Q: A phenylalanine on an exposed strand marks this site on a DUF427 domain-containing protein from Alcanivoracaceae.

The target sequence is: MKAIWQGHVLAASNHVIFMGGQHFFPPESVRRNFLVPSERRTRDDWRGEICYFHLQSEDRQITDAAWYYPAPVDDVAAISGYIAFGEGVVIGH

The starting minibinder is: MLEKMKEVLKRVEEAIERFKKEKGVEIYIASMYFELVFKGGEIHIIKHVNIEPIEFKLKEELERELEKIAEEFNVEISLEQVPPSKNR

In silico complex, binder last:
Amino acid sequence: MKAIWQGHVLAASNHVIFMGGQHFFPPESVRRNFLVPSERRTRDDWRGEICYFHLQSEDRQITDAAWYYPAPVDDVAAISGYIAFGEGVVIGH
Amino acid sequence: MLEKMKEVLKRVEEAIERFKKEKGVEIYIASMYFELVFKGGEIHIIKHVNIEPIEFKLKEELERELEKIAEEFNVEISLEQVPPSKNR
Repeated sequence: MKAIWQGHVLAASNHVIFMGGQHFFPPESVRRNFLVPSERRTRDDWRGEICYFHLQSEDRQITDAAWYYPAPVDDVAAISGYIAFGEGVVIGH
Repeated sequence: MLEKMKEVLKRVEEAIERFKKEKGVEIYIASMYFELVFKGGEIHIIKHVNIEPIEFKLKEELERELEKIAEEFNVEISLEQVPPSKNR
């Protein structure tokens, strides 16, 4: 599976986890040059704390458009550190 | 769970490569991913394998090989055919 933004492949992996309507990419599969750490932190009652990145290219930024769970609850521990992407990112083959 | 999924992926990749050699066929993997589904208070793991079309009899044979892995690891494996990419 691939995550594509502005024609750029942000991530590609055969280890993607689809859960709760979201595609979670292994952290090692993500091209970090498109990610800027965000100060935003929220909490999902079901999965735990959420940390964010902005998506950044040469001419555009989308605020808080990628996120991960640094320490999810045991039932979903498999997505620990995996990165999901928001609207504007196309997921495909 | 994550170690189980990594081993399942490795075993699926190995099975497809072995099948290609034994049958003398090309198989293009368009994508693979895992799906986690909550059902009956449990988490079910489905491995999705998407390939470009092959002959029906070969698809059935590959499905049988993948089913051995599915049973061993107590997961579901879905083999689907998808249209070829324009960029291939």

How do they meet?

A: The binder's first strand pairs with the backbone of that phenylalanine, target Phe18, and of target Val16, while its first helix rests against target Asn14, His15 and Ile17. All structures and binding effects here come from computational prediction, not measurement.

Q: Binder Val82, in the third strand, rests against target His93. What does Val82Gln do to binding?

A: It is predicted to impair binding. Glutamine still touches His93, so a compact, nonpolar side chain may simply suit that ring better.

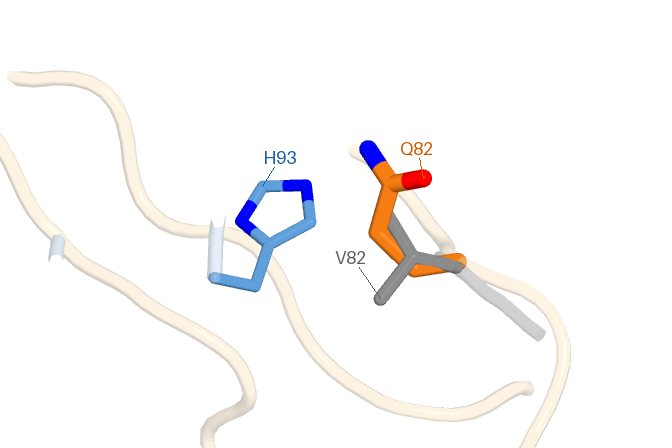
Val82Gln beside target His93, with the old side chain gray, the new one orange and target residues blue. Throughout, dashed lines are the polar contacts of just the one model drawn; the text follows the consensus of the predictions, so the two can differ.

Q: Binder Met32, in the first strand, lies against target Asn14. Which binds more strongly, Met32Gln or the starting design?

A: The starting design, by a wide predicted margin. The variant cannot be placed reliably on the target, so its contacts are unknown. Methionine may supply hydrophobic packing that an amide cannot.

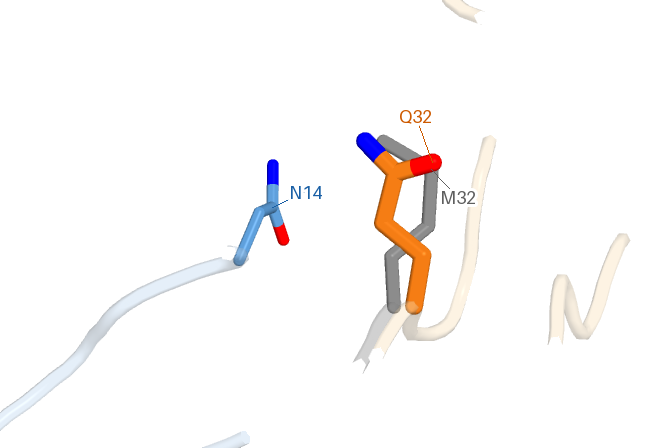
Met32Gln, overlaid on the earlier design's pose, beside target Asn14.

Q: Binder Lys47, in the second strand, hydrogen-bonds to the backbone of target Asn14. How does Lys47Val rate?

A: Beneficial, the predictions suggest, and this variant becomes the working design. Valine makes no lasting target contact, but binder Met32 gains a backbone hydrogen bond to Asn14, and binder Leu2 meets target Ala78. Valine favors strands and may help the sheet settle against the target.

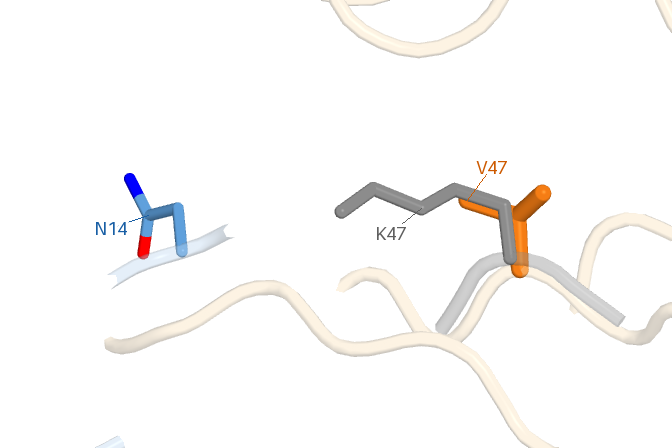
Lys47Val beside target Asn14.

Q: Binder Ile43, also in the second strand, touches target Asp75. What happens to affinity with Ile43Phe?

A: Predicted affinity falls. The ring reaches target Met19 and Val76 as well as Asp75, while binder Phe38 loses its contact with Met19. The two binder rings may compete for space.

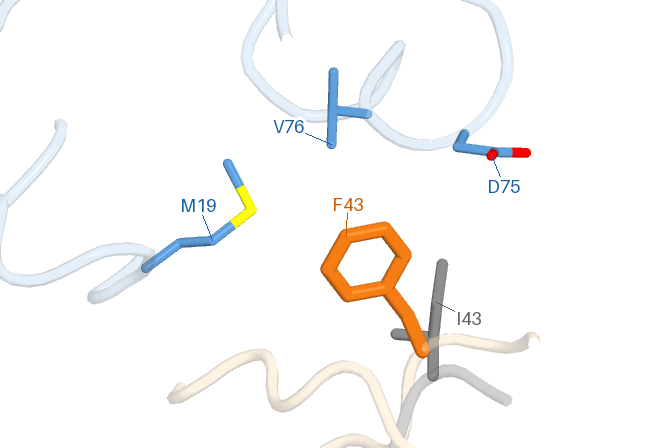
Ile43Phe with target Met19, Asp75 and Val76.

Q: Binder Ser31, in the first strand, touches target Met1 and His93 and hydrogen-bonds to the latter. Is Ser31Thr positive, negative or null for affinity?

A: Strongly negative, as modelled. Threonine touches His93 but loses the hydrogen bond and Met1. Binder Asn50 and Val82 also leave His93, and the bond from binder Met32 to target Asn14 disappears. The added methyl probably disturbs a close fit.

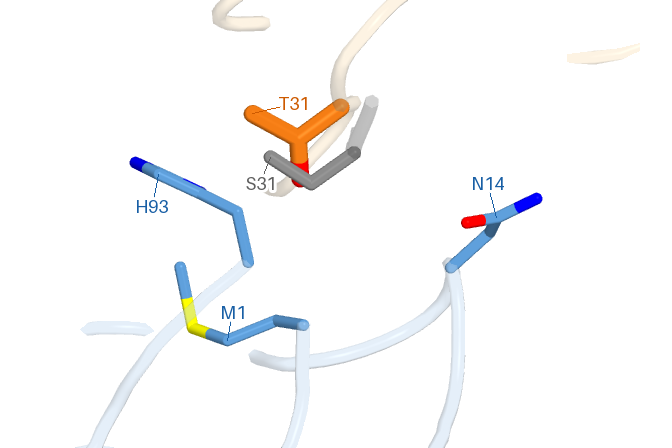
Ser31Thr with target Met1, Asn14 and His93.

Q: Does Ser31Asn, replacing that same partner of target Met1 and His93, hurt or help?

A: It is predicted to hurt badly. No dependable binding arrangement emerges. Asparagine can form hydrogen bonds, but perhaps not with serine's short reach and geometry.

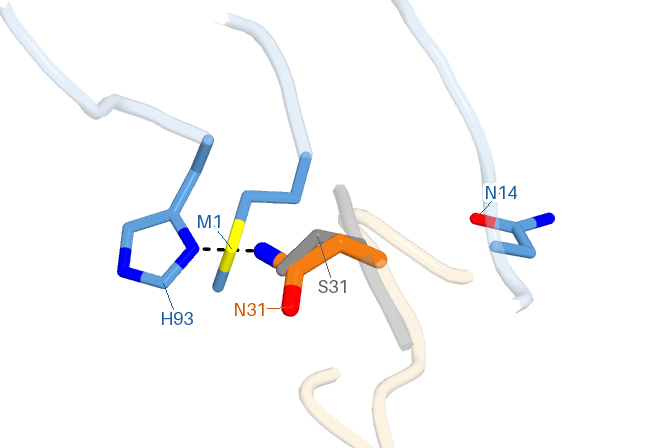
Ser31Asn with target Met1, Asn14 and His93.

Q: Binder Phe34, in the first strand, touches target His15 and Ile17 and pairs with the backbone of Val16 and Phe18. What does Phe34Met do?

A: It leaves predicted binding about unchanged, and the working design keeps phenylalanine. Methionine retains His15 and the backbone bonds but loses Ile17. Binder Leu2, Met5 and Leu9 also lose target Ala78, Ile17 and Asn14, respectively. Backbone pairing may matter more here than the ring.

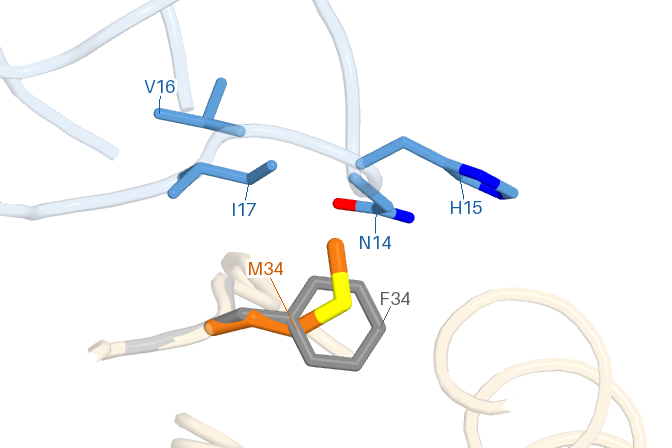
Phe34Met with target Asn14, His15, Val16 and Ile17.

Q: Next door, binder Tyr33 lies against target Met1, Val16 and Phe18. Which binds more strongly, Tyr33Leu or the working design?

A: Neither; they look equivalent in the predictions, and tyrosine stays. Leucine reaches the same residues, suggesting that this patch needs hydrophobic cover more than an aromatic ring or hydroxyl.

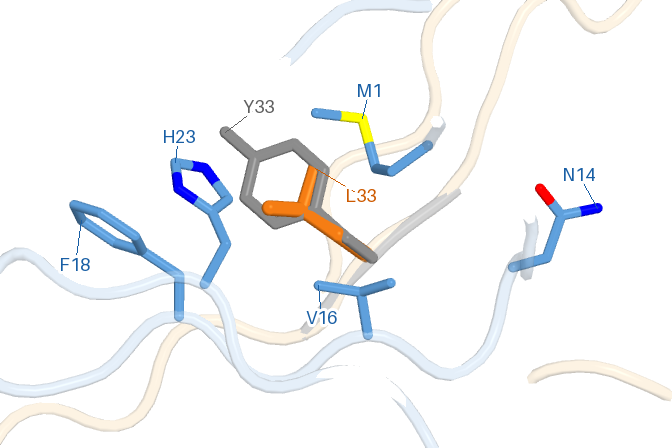
Tyr33Leu with target Met1, Asn14, Val16, Phe18 and His23.

Q: Binder Glu35, in the same strand, leans on target Phe18. How does Glu35Phe rate as a substitution?

A: Very harmful, according to the predictions. The variant has no trustworthy placement, so contacts cannot explain the result. A rigid ring may not fit where flexible glutamate does, even beside another aromatic residue.

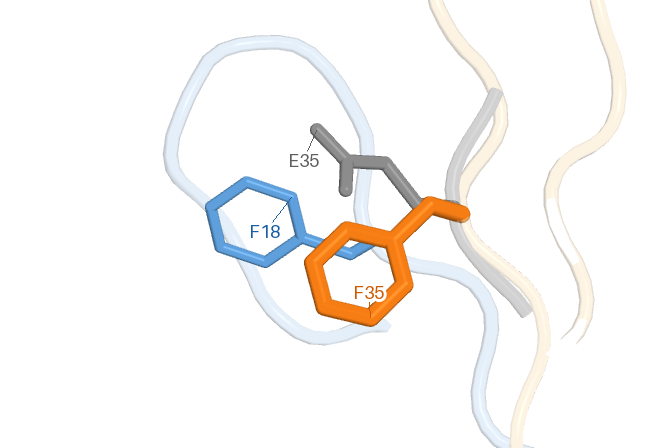
Glu35Phe beside target Phe18.

Q: Binder Leu36, next along, contacts target Ile17 and Met19 and pairs with the backbone of Phe18. What happens to affinity with Leu36Ile?

A: Computed affinity falls. Isoleucine keeps all those contacts, leaving no obvious cause. Branching closer to the backbone may make the fit less comfortable.

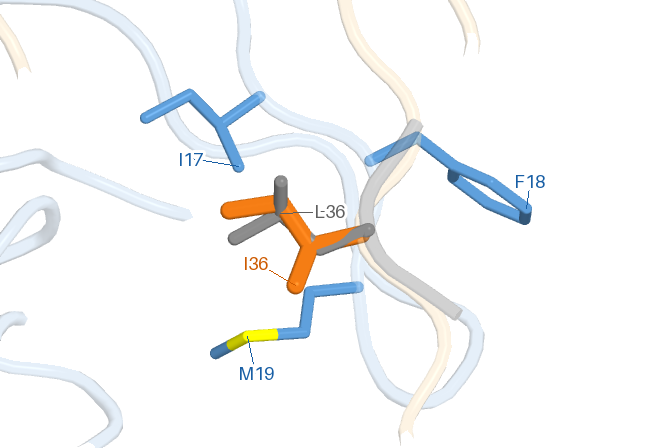
Leu36Ile with target Ile17, Phe18 and Met19.

Q: With Lys47Val in place, binder Val82 still touches target His93. Is Val82Gln positive, negative or null in this setting?

A: Strongly negative for predicted affinity. Glutamine again keeps the His93 contact. A preference for valine's compact, nonpolar shape fits both results, though the contacts do not explain the larger drop.

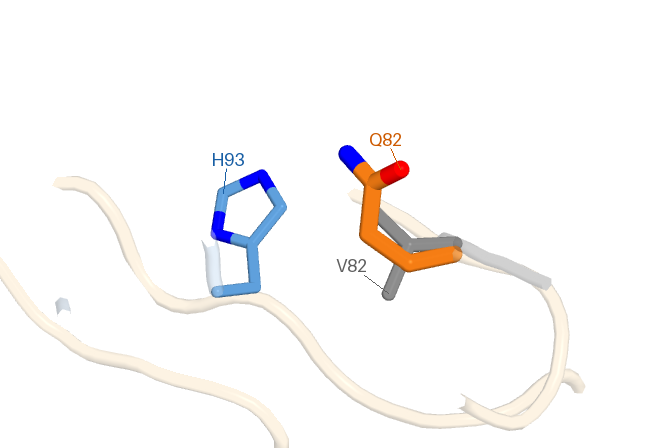
Val82Gln beside target His93.

Q: Binder Glu13, in the first helix, only grazes target Asn14. Does Glu13Arg hurt or help?

A: It hurts predicted binding greatly. Arginine forms a salt bridge with target Glu87, and the binder sits differently on the target. Reversing the charge may favor another arrangement at the expense of the original interface.

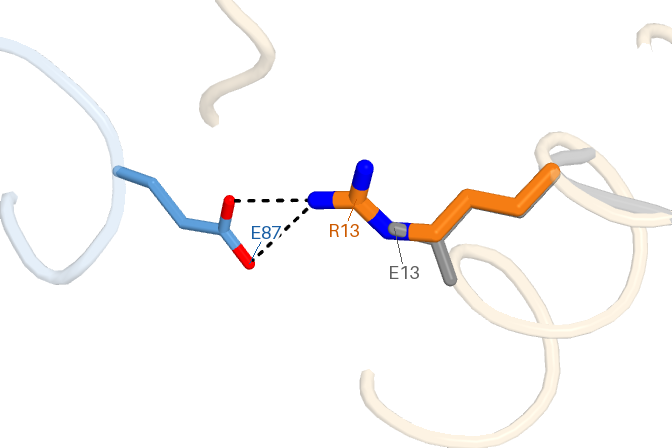
Glu13Arg beside target Glu87, with the old binder overlaid on the new pose.

Q: Back at binder Ser31, which touches target Met1 and hydrogen-bonds to His93, what does Ser31Ala do?

A: It severely impairs modelled binding. Alanine touches His93 without the hydrogen bond and loses Met1. Binder Lys6 gains target His15, but binder Met32 loses its backbone bond to target Asn14. Small size alone seems insufficient without the hydroxyl.

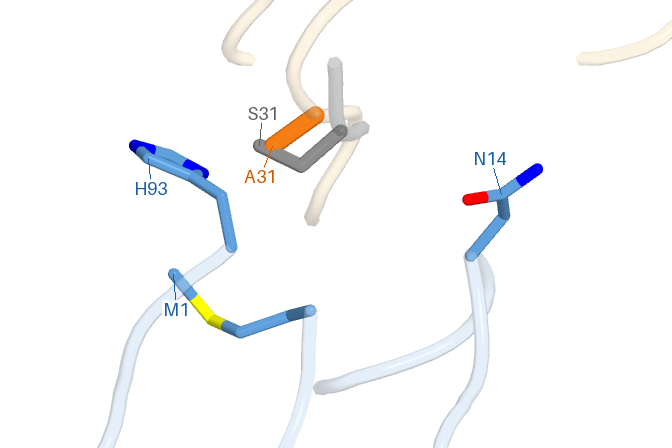
Ser31Ala with target Met1, Asn14 and His93.

Q: Binder Leu36 sits against target Ile17 and Met19. How does Leu36Trp rank against the working design?

A: The working design is expected to bind far more strongly. The variant's position on the target is uncertain. Tryptophan is probably too bulky, and together with the isoleucine result this suggests that shape matters beyond hydrophobicity.

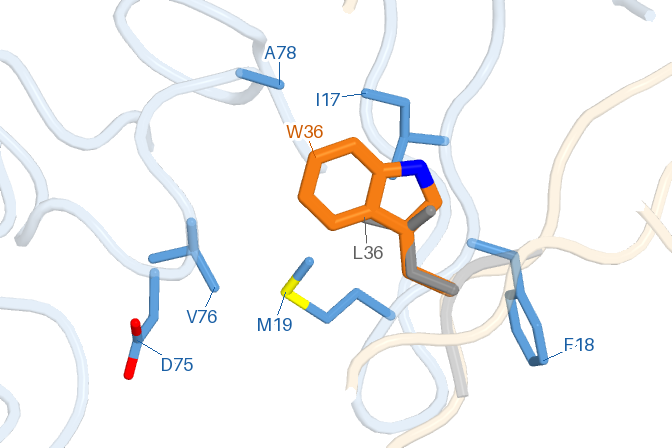
Leu36Trp with target Ile17, Phe18, Met19, Asp75, Val76 and Ala78.

Q: How does Ser31Met rate, replacing the binder serine beside target Met1 and His93?

A: Very harmful, by prediction. Methionine touches both but lacks the hydrogen bond. Binder Lys6 gains target His15, while binder Asn50 and Val82 lose His93 and binder Met32 loses its bond to target Asn14. Extra nonpolar bulk apparently cannot replace a small, well-placed hydroxyl.

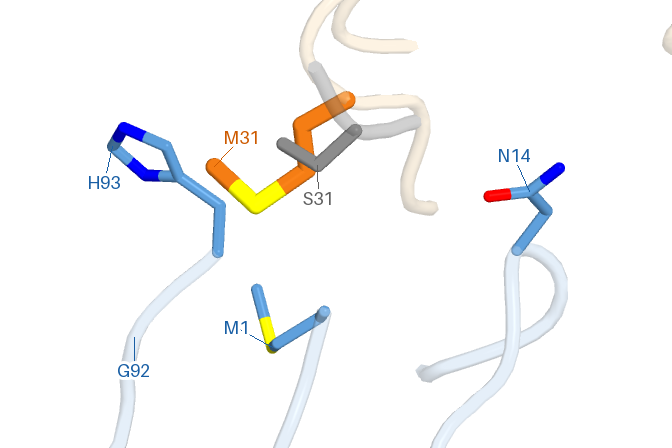
Ser31Met with target Met1, Asn14, Gly92 and His93.

Q: Binder Phe38, in the first strand, contacts target Met19 and Val76 in the working design. What happens to affinity with Phe38Pro?

A: Predicted affinity rises, and the substitution joins Lys47Val in the working design. Proline has no persistent target contact, so direct contacts do not explain the gain. It may restrain the backbone usefully, or removing the aromatic ring may relieve crowding.

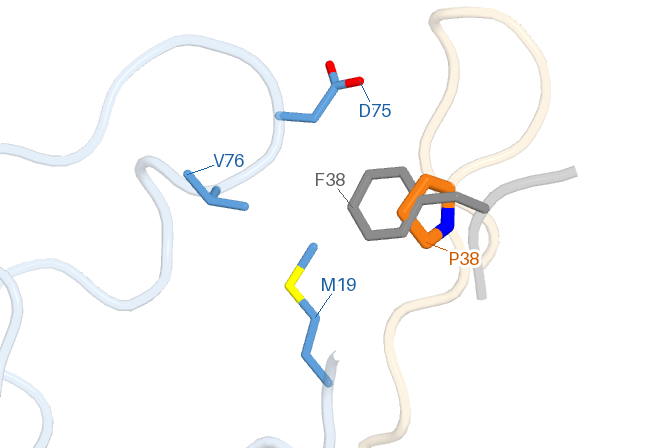
Phe38Pro with target Met19, Asp75 and Val76.

Q: Binder Leu9, in the first helix, nestles against target Asn14 and His15. Is Leu9Gln positive, negative or null?

A: Negative, as computed. Glutamine hydrogen-bonds to His15 and the backbone of Asn14. Those bonds may not repay the cost of taking an amide out of water and giving up leucine's packing.

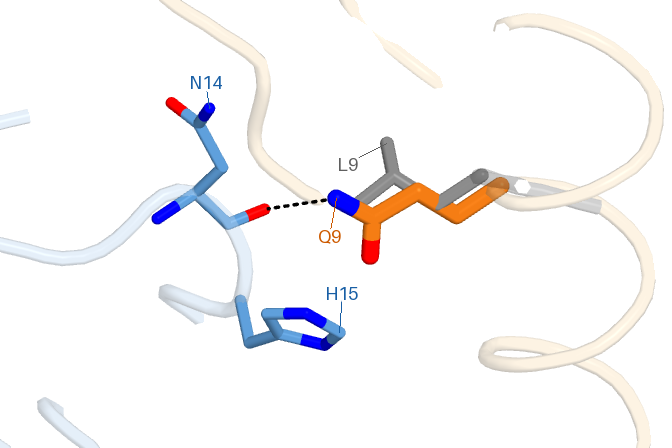
Leu9Gln with target Asn14 and His15.

Q: Binder Ile43 still rests against target Asp75. Does Ile43Glu hurt or help?

A: It is expected to hurt binding. Glutamate keeps no stable contact with the target, plausibly because Asp75 repels its negative charge.

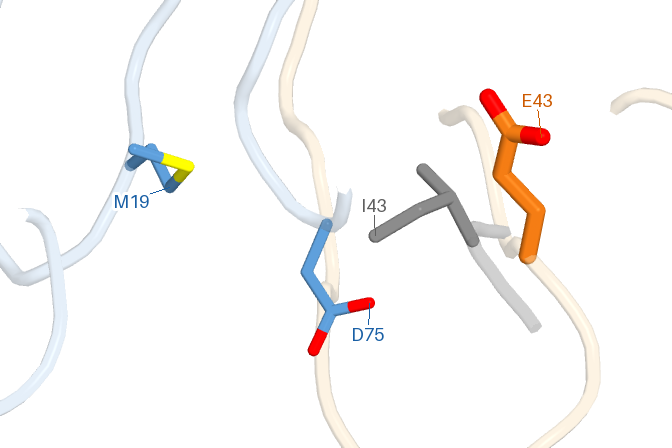
Ile43Glu with target Met19 and Asp75.

Q: Which design comes out best overall?

A: The one carrying Lys47Val and Phe38Pro. It is predicted to bind far better than the starting design, and its interface is modelled with confidence.

Its sequence is: MLEKMKEVLKRVEEAIERFKKEKGVEIYIASMYFELVPKGGEIHIIVHVNIEPIEFKLKEELERELEKIAEEFNVEISLEQVPPSKNR

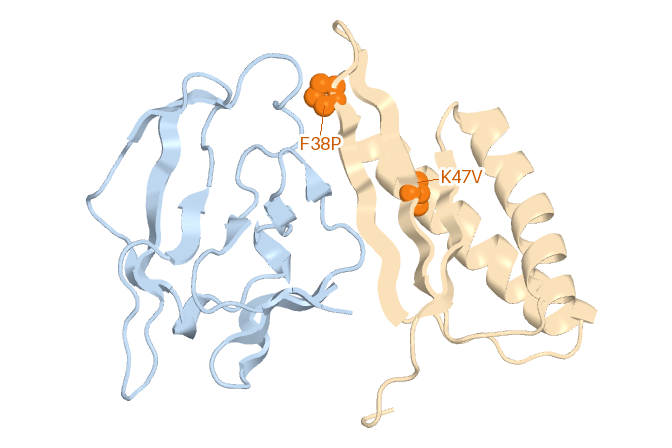
The whole final complex, with the target pale blue, the binder pale orange, and binder Val47 and Pro38 as orange spheres.

Q: What does this target want from a binder?

A: The predictions favor a strand that pairs with the backbone of target Val16 and Phe18 through binder positions 34 and 36. Leucine suits position 36, against target Ile17 and Met19, better than isoleucine or tryptophan. There is more latitude among hydrophobic residues at 33, where tyrosine and leucine fare alike, and at 34, where phenylalanine and methionine do. Methionine is favored over glutamine at 32, and glutamate over phenylalanine at 35.

Around target His93, they favor the small hydroxyl side chain of binder Ser31, where every replacement tried fares much worse, with binder Asn50 and nonpolar Val82 alongside. They also favor aliphatic side chains at binder Leu9, against target Asn14 and His15, and at binder Ile43, against target Asp75. Valine at binder position 47 and proline at 38 appear to help indirectly.

The predictions argue against adding aromatic bulk at binder positions 35, 36 or 43, replacing nonpolar packing with glutamine, placing a negative charge by target Asp75, or putting arginine at binder position 13. A new contact, hydrogen bond or salt bridge does not by itself mean stronger predicted binding.